User: How can a nanobody grip a surface where small polar serines and charged side chains lie among exposed hydrophobic ones? The target is the phosphocarrier protein HPr from Bacillales.

Target sequence: MEKSFKITTAEGLHARPATILVSSVSPFTASVELLYNNKSVNLKSIMGVMAQAVPAGAVVTISANGTDAEELISKVTEVIISQGLGEEC

Starting nanobody: QVQLQESGGGLVQAGGSLRLSCAASGSLFGIISIGWYRQAPGKQRELVAAIPLGIATYYANSVKGRFTISRDNAANTVYLQMNSLKPEDTAVYYCNVAILDDLLELVKYWGQGTQVTVSS

Backbone model:
């Protein structure tokens, strides 16, 4: 289960947006990765997300696998839009 | 160090209600998420409801409109109000807290669980 987003925060996915993303997915049992620039990291790791150094305007892909992957992708999509972190693309 | 203790489970007829409580001891600084999970015999533990830090509460589709998660910070307690219970809600219910440690890694703490049995 995958979905892509254009990141619109001025700092990209720095500490605060990273914390919001990780918080939104951490309750789910599915495994989840953030793909950017041909590198994937565990989206349940704040340090991993920050180390990606995702800039403003970048396109990232969130990929989830597991029994609740569909709900996870739906929740993270809602959070990205409502918190102003990005747009679907 | 966090310790969690669930209570409020029991036997109830279909259509009935139960309120689960989860008392927490220890420091809750660095909380990323608080949630309720359940595990029926022979099944994987599943997420029921969660309060993620700074964002809207989540409910599994199977419980939306019937269950309500809440938190009382003064009492250091998390609740799950379960209404319109169905036999398929029968499971052991666990509360869970996810906290960032000093290395910015998520550490999950679990209670021992409370049994909920819904008879038809």
């Amino acid at each position: 289960m995958e979905k892509s987003f254009k990141i619109t925060t001025a700092e990209g996915l720095h500490a605060r947006p990273a914390t919001i993303l990780v918080s939104s997915v951490s309750p789910f049992t599915a495994s989840v990765e953030l793909l950017y620039n041909n590198k994937s990291v565990n989206l349940k790791s704040i340090m991993g997300v920050m180390a990606q150094a995702v800039p403003a305007g970048a396109v990232v892909t969130i990929s989830a696998n597991g029994t609740d992957a569909e709900e996870l992708i739906s929740k993270v999509t809602e959070v990205i839009i409502s918190q102003g972190l990005g747009e679907e693309c | 160090q966090v310790q969690l203790q669930e209570s409020g489970g029991g036997l109830v007829q279909a259509g009935g209600s139960l309120r689960l409580s989860c008392a927490a001891s220890g420091s809750l600084f660095g909380i990323i998420s608080i949630g309720w999970y359940r595990q029926a015999p022979g099944k994987q533990r599943e997420l029921v409801a969660a309060i993620p830090l700074g964002i809207a509460t989540y409910y599994a589709n199977s419980v939306k409109g019937r269950f309500t998660i809440s938190r009382d910070n003064a009492a250091n307690t998390v609740y799950l109000q379960m209404n319109s219970l169905k036999p398929e809600d029968t499971a052991v219910y666990y509360c869970n807290v996810a906290i960032l440690d000093d290395l910015l890694e998520l550490v999950k703490y679990w209670g021992q669980g409370t049994q909920v049995t819904v008879s038809s």

Reply: It has to cover the hydrophobic patches without stranding polar groups away from water. All structures and binding effects here are computed predictions, not measurements. Numbering runs sequentially along each chain, not by an antibody scheme.

User: Does P52I weaken or strengthen the binder's grip?

Reply: It is predicted to strengthen it greatly. In CDR2, proline only grazes target S23 and P27, whereas isoleucine packs against both and S24, probably filling a gap. The binder loses two backbone hydrogen bonds to target S23 but gains bonds to S26 and K75. This becomes the working design.

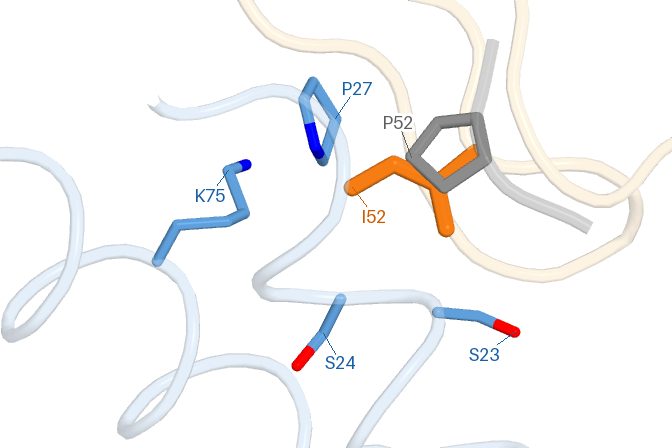
P52I beside target S23, S24, P27 and K75, with the old side chain gray, the new one orange and target residues blue. Throughout, dashed lines are the polar contacts of just the one model drawn; a bond that most other predictions lack is treated as absent in the text.

User: Could Y58R weaken the interaction?

Reply: Yes, severely, by prediction. This CDR2 tyrosine lies against target F28, E71 and K75, and with arginine no reliable binding arrangement emerges. The ring may supply packing that a flexible, charged chain cannot.

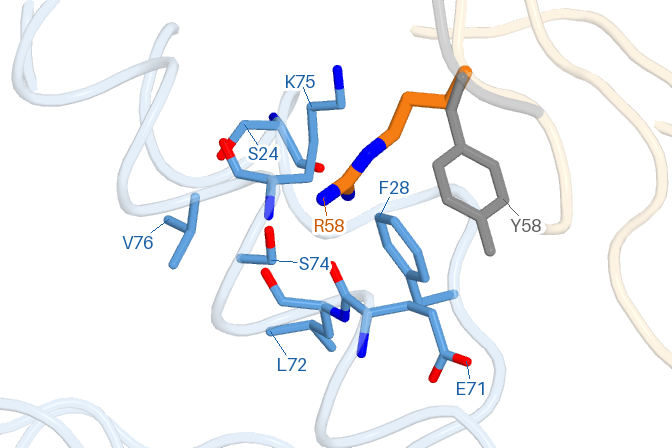
Y58R laid onto the earlier design's pose, near target F28, E71 and K75.

User: What's the binding outcome of S33V?

Reply: A predicted improvement. The CDR1 serine hydrogen-bonds to target S26, while valine packs against S23 and P27, suggesting that a compact nonpolar group is worth more here. Binder E105 also gains a hydrogen bond to target S45. The working design now carries P52I+S33V.

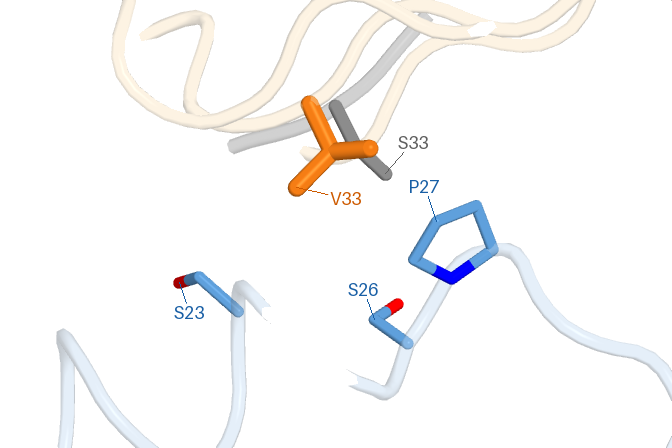
S33V beside target S23, S26 and P27.

User: Is L104A likely to strengthen binding?

Reply: No, it is probably neutral. The CDR3 leucine rests on target M47, and alanine only brushes I46 and M47, so that packing seems to matter little. Leucine stays.

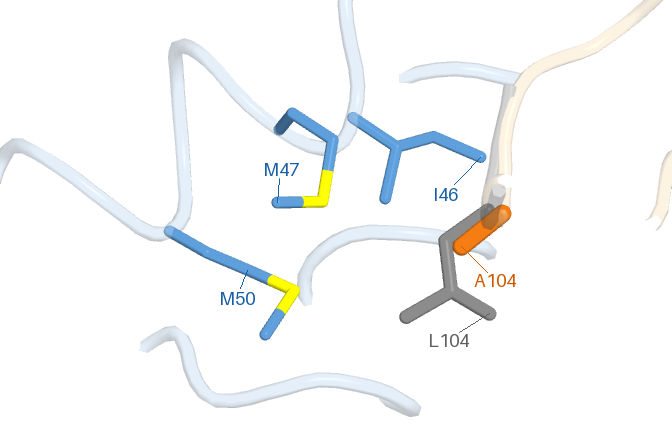
L104A near target I46, M47 and M50.

User: Does Y58D loosen or tighten the grip?

Reply: It should loosen it sharply. The tyrosine's packing on target F28, E71 and K75 gives way to a complex that cannot be modelled with confidence. Aspartate lacks the ring's broad surface and may also repel E71.

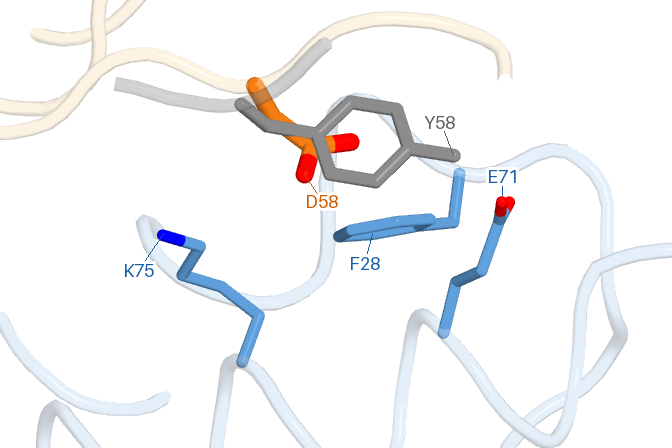
Y58D with target F28, E71 and K75.

User: Could V33Q weaken the interaction?

Reply: Yes, it likely does. Glutamine restores the hydrogen bond to target S26 and still touches P27, but gives up packing on S23. Binder L53 also loses target I20 and S23, so the longer chain may disturb its neighbours.

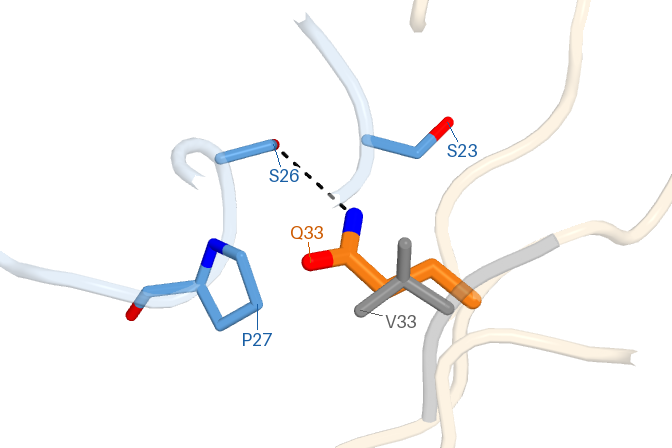
V33Q beside target S23, S26 and P27.

User: What does L100F do to binding?

Reply: A reduction is predicted. In CDR3, leucine hardly reaches target I46, while phenylalanine packs on it and T19. However, binder E105 loses its hydrogen bonds to the backbone of target I46 and M47, which may cost more than the ring gains.

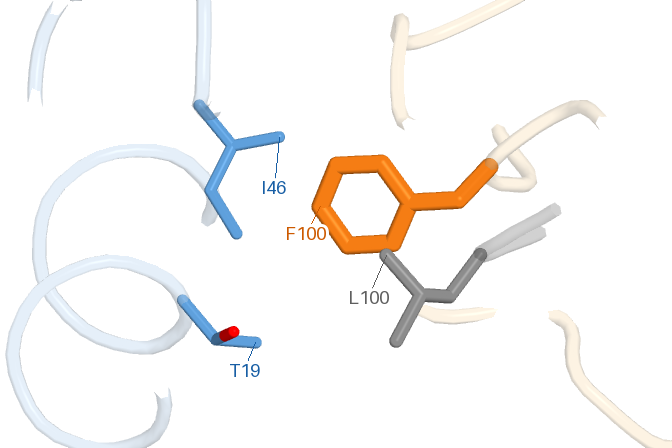
L100F near target T19 and I46.

User: Is E105Y likely to strengthen binding?

Reply: No, it probably weakens it. This CDR3 glutamate hydrogen-bonds to target S45 and the backbone of I46 and M47, whereas tyrosine makes no lasting contact. A carboxylate can accept several hydrogen bonds at once, which plausibly suits this spot where a loop enters a helix.

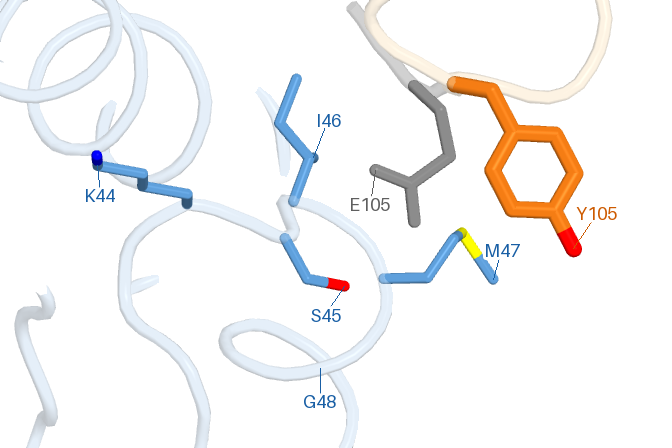
E105Y near target S45, I46 and M47.

User: Does I52M weaken or strengthen the grip?

Reply: It is expected to weaken it. Methionine touches the same target residues that isoleucine now does: S23, S24, P27 and K75. Binder L53 loses its packing on target S23, but otherwise the contacts explain little. Methionine's flexibility may be a cost.

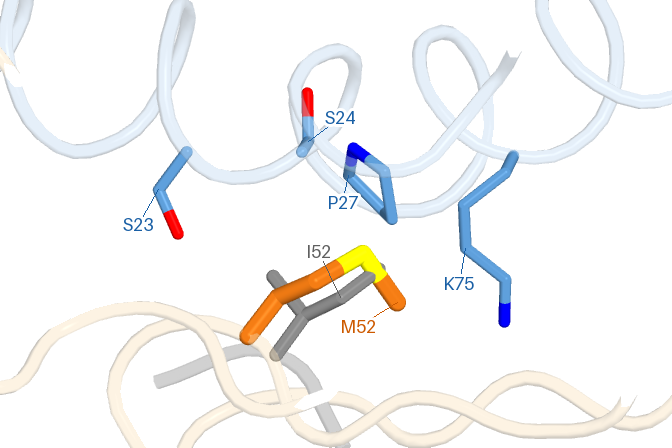
I52M among target S23, S24, P27 and K75.

User: Could I52S weaken the interaction?

Reply: Yes, the predicted loss is large. Serine touches target S23 and hydrogen-bonds to its backbone, but gives up S24, P27 and K75. One polar bond apparently cannot replace isoleucine's well-fitted bulk.

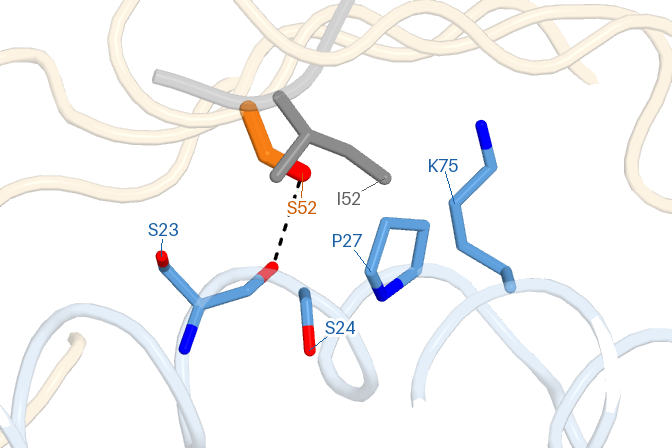
I52S with target S23, S24, P27 and K75.

User: What's the outcome of Y58R now that the binder carries V33?

Reply: Again, a large predicted reduction. Where tyrosine packs on target F28, E71 and K75, arginine leaves the binder's placement uncertain. A possible charge pair with E71 does not seem to compensate.

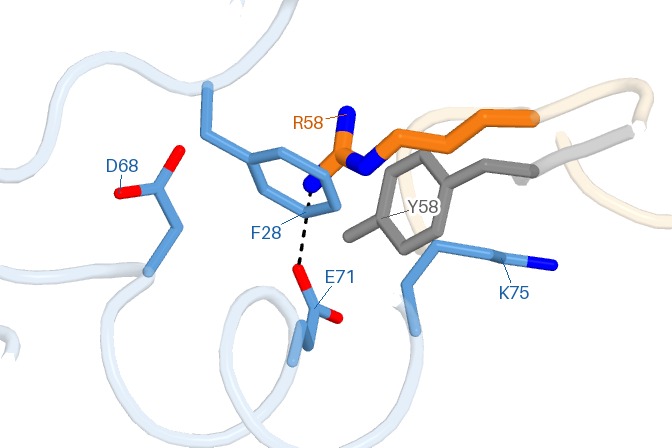
Y58R near target F28, D68, E71 and K75.

User: Is E105L likely to strengthen binding?

Reply: No, weaker binding is expected. Leucine just skims target M47, and its side chain cannot make glutamate's hydrogen bonds to S45, I46 and M47. Despite the hydrophobic neighbours, this spot appears to need a polar partner.

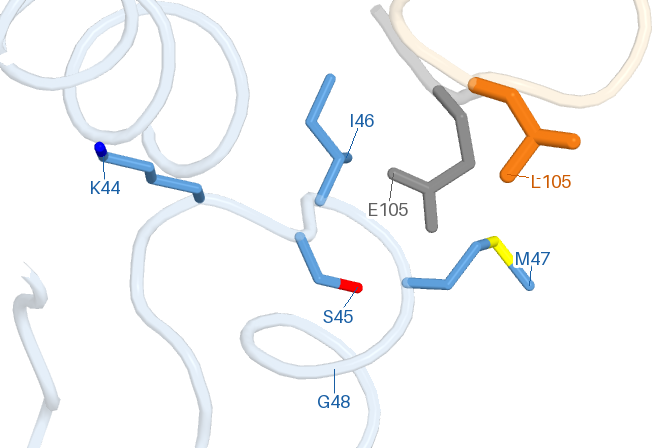
E105L near target S45, I46 and M47.

User: Does L106H loosen or tighten the grip?

Reply: It should loosen it. The CDR3 leucine packs on target S23, and histidine adds a hydrogen bond there plus contact with V22. Yet binder E105 loses its bond to the backbone of target I46, which may outweigh those gains.

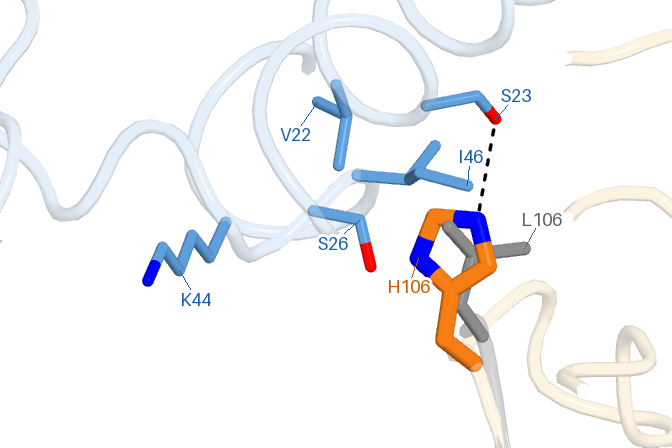
L106H near target V22, S23 and I46.

User: Could L103S weaken the interaction?

Reply: Unlikely; it should strengthen it. Both residues at this CDR3 position make only glancing contact with target M47. Elsewhere, binder I55 gains target I20 and V79, while binder I52 and L53 lose some packing, so the contacts offer no clear explanation. Serine may simply suit a position facing water. The working design becomes P52I+S33V+L103S.

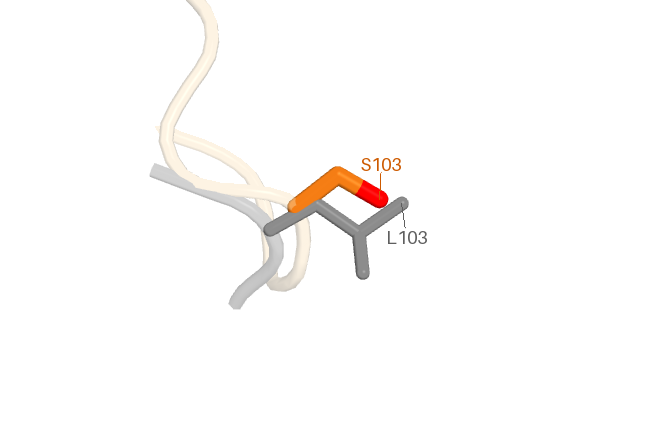
L103S, with no target residue close enough to be drawn.

User: What's the binding outcome of Y58A?

Reply: A predicted reduction. Alanine keeps contact with target F28 but loses E71 and K75. The drop is milder than with arginine or aspartate, suggesting that losing the ring hurts and adding a charge hurts further.

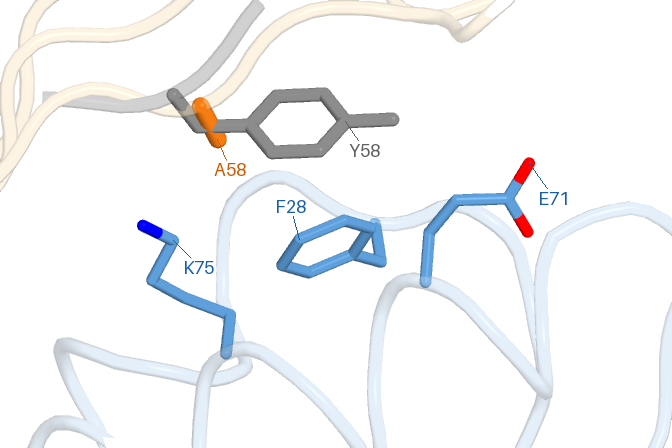
Y58A with target F28, E71 and K75.

User: Is E105H likely to strengthen binding?

Reply: No, it probably weakens it. Histidine holds no stable contact, so the bonds to target S45, I46 and M47 vanish. Polarity alone seems insufficient without glutamate's reach and charge.

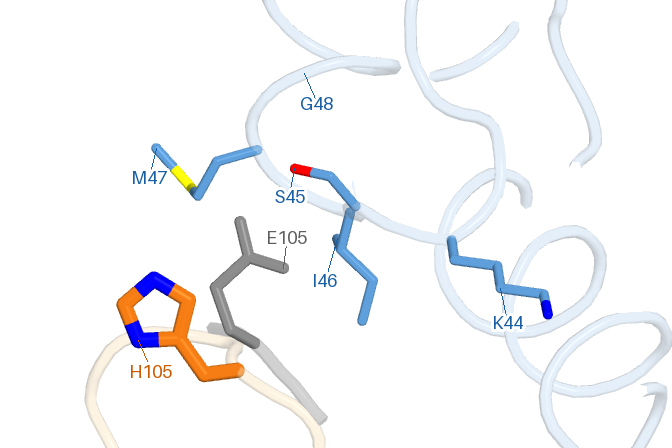
E105H near target S45, I46 and M47.

User: Does V33M weaken or strengthen the grip?

Reply: It is predicted to weaken it greatly. Valine fits against target S23 and P27, while methionine yields no dependable model of the complex. Together with glutamine, this hints at too little room for a long side chain.

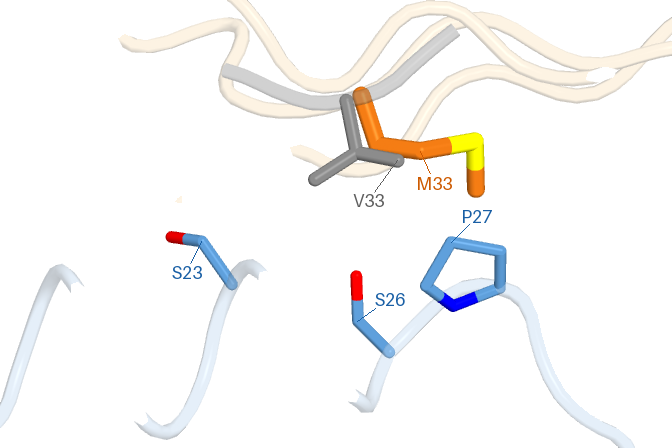
V33M near target S23, S26 and P27.

User: Which design comes out best overall?

Reply: It is P52I+S33V+L103S, predicted to bind far better than the starting nanobody, with a confidently modelled interface.

Final sequence: QVQLQESGGGLVQAGGSLRLSCAASGSLFGIIVIGWYRQAPGKQRELVAAIILGIATYYANSVKGRFTISRDNAANTVYLQMNSLKPEDTAVYYCNVAILDDSLELVKYWGQGTQVTVSS

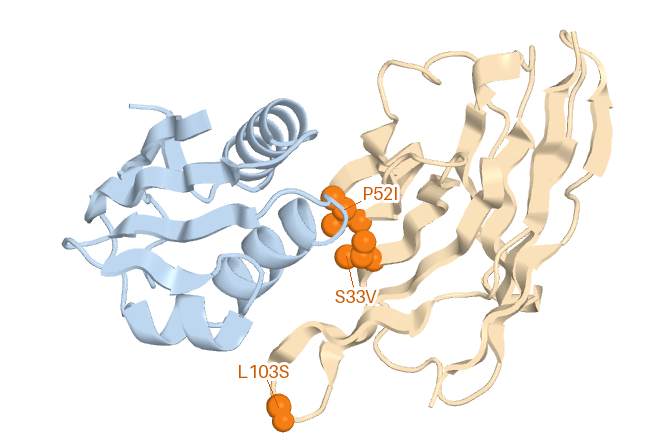
The whole final complex, with the target pale blue, the binder pale orange and side chains that differ from the start as orange spheres.

User: What does this target want from a binder?

Reply: The predictions favor branched nonpolar side chains over target S23, S24 and P27: a compact valine at binder position 33 and isoleucine at 52. They favor tyrosine at binder 58, spanning target F28, E71 and K75, and glutamate at binder 105, bonding to target S45 and the backbone of I46 and M47. Binder framework residues Y37 and L47 also cover target P27, though no mutation tests them. Binder 104 tolerates alanine, and 103 does better with serine than leucine.

They disfavor long side chains at binder 33, serine or methionine at 52, charged or tiny residues at 58, and replacing E105. Rings at binder 100 and 106 add contacts yet lower predicted binding, so new contacts appear to be a poor trade when they cost E105 its hydrogen bonds.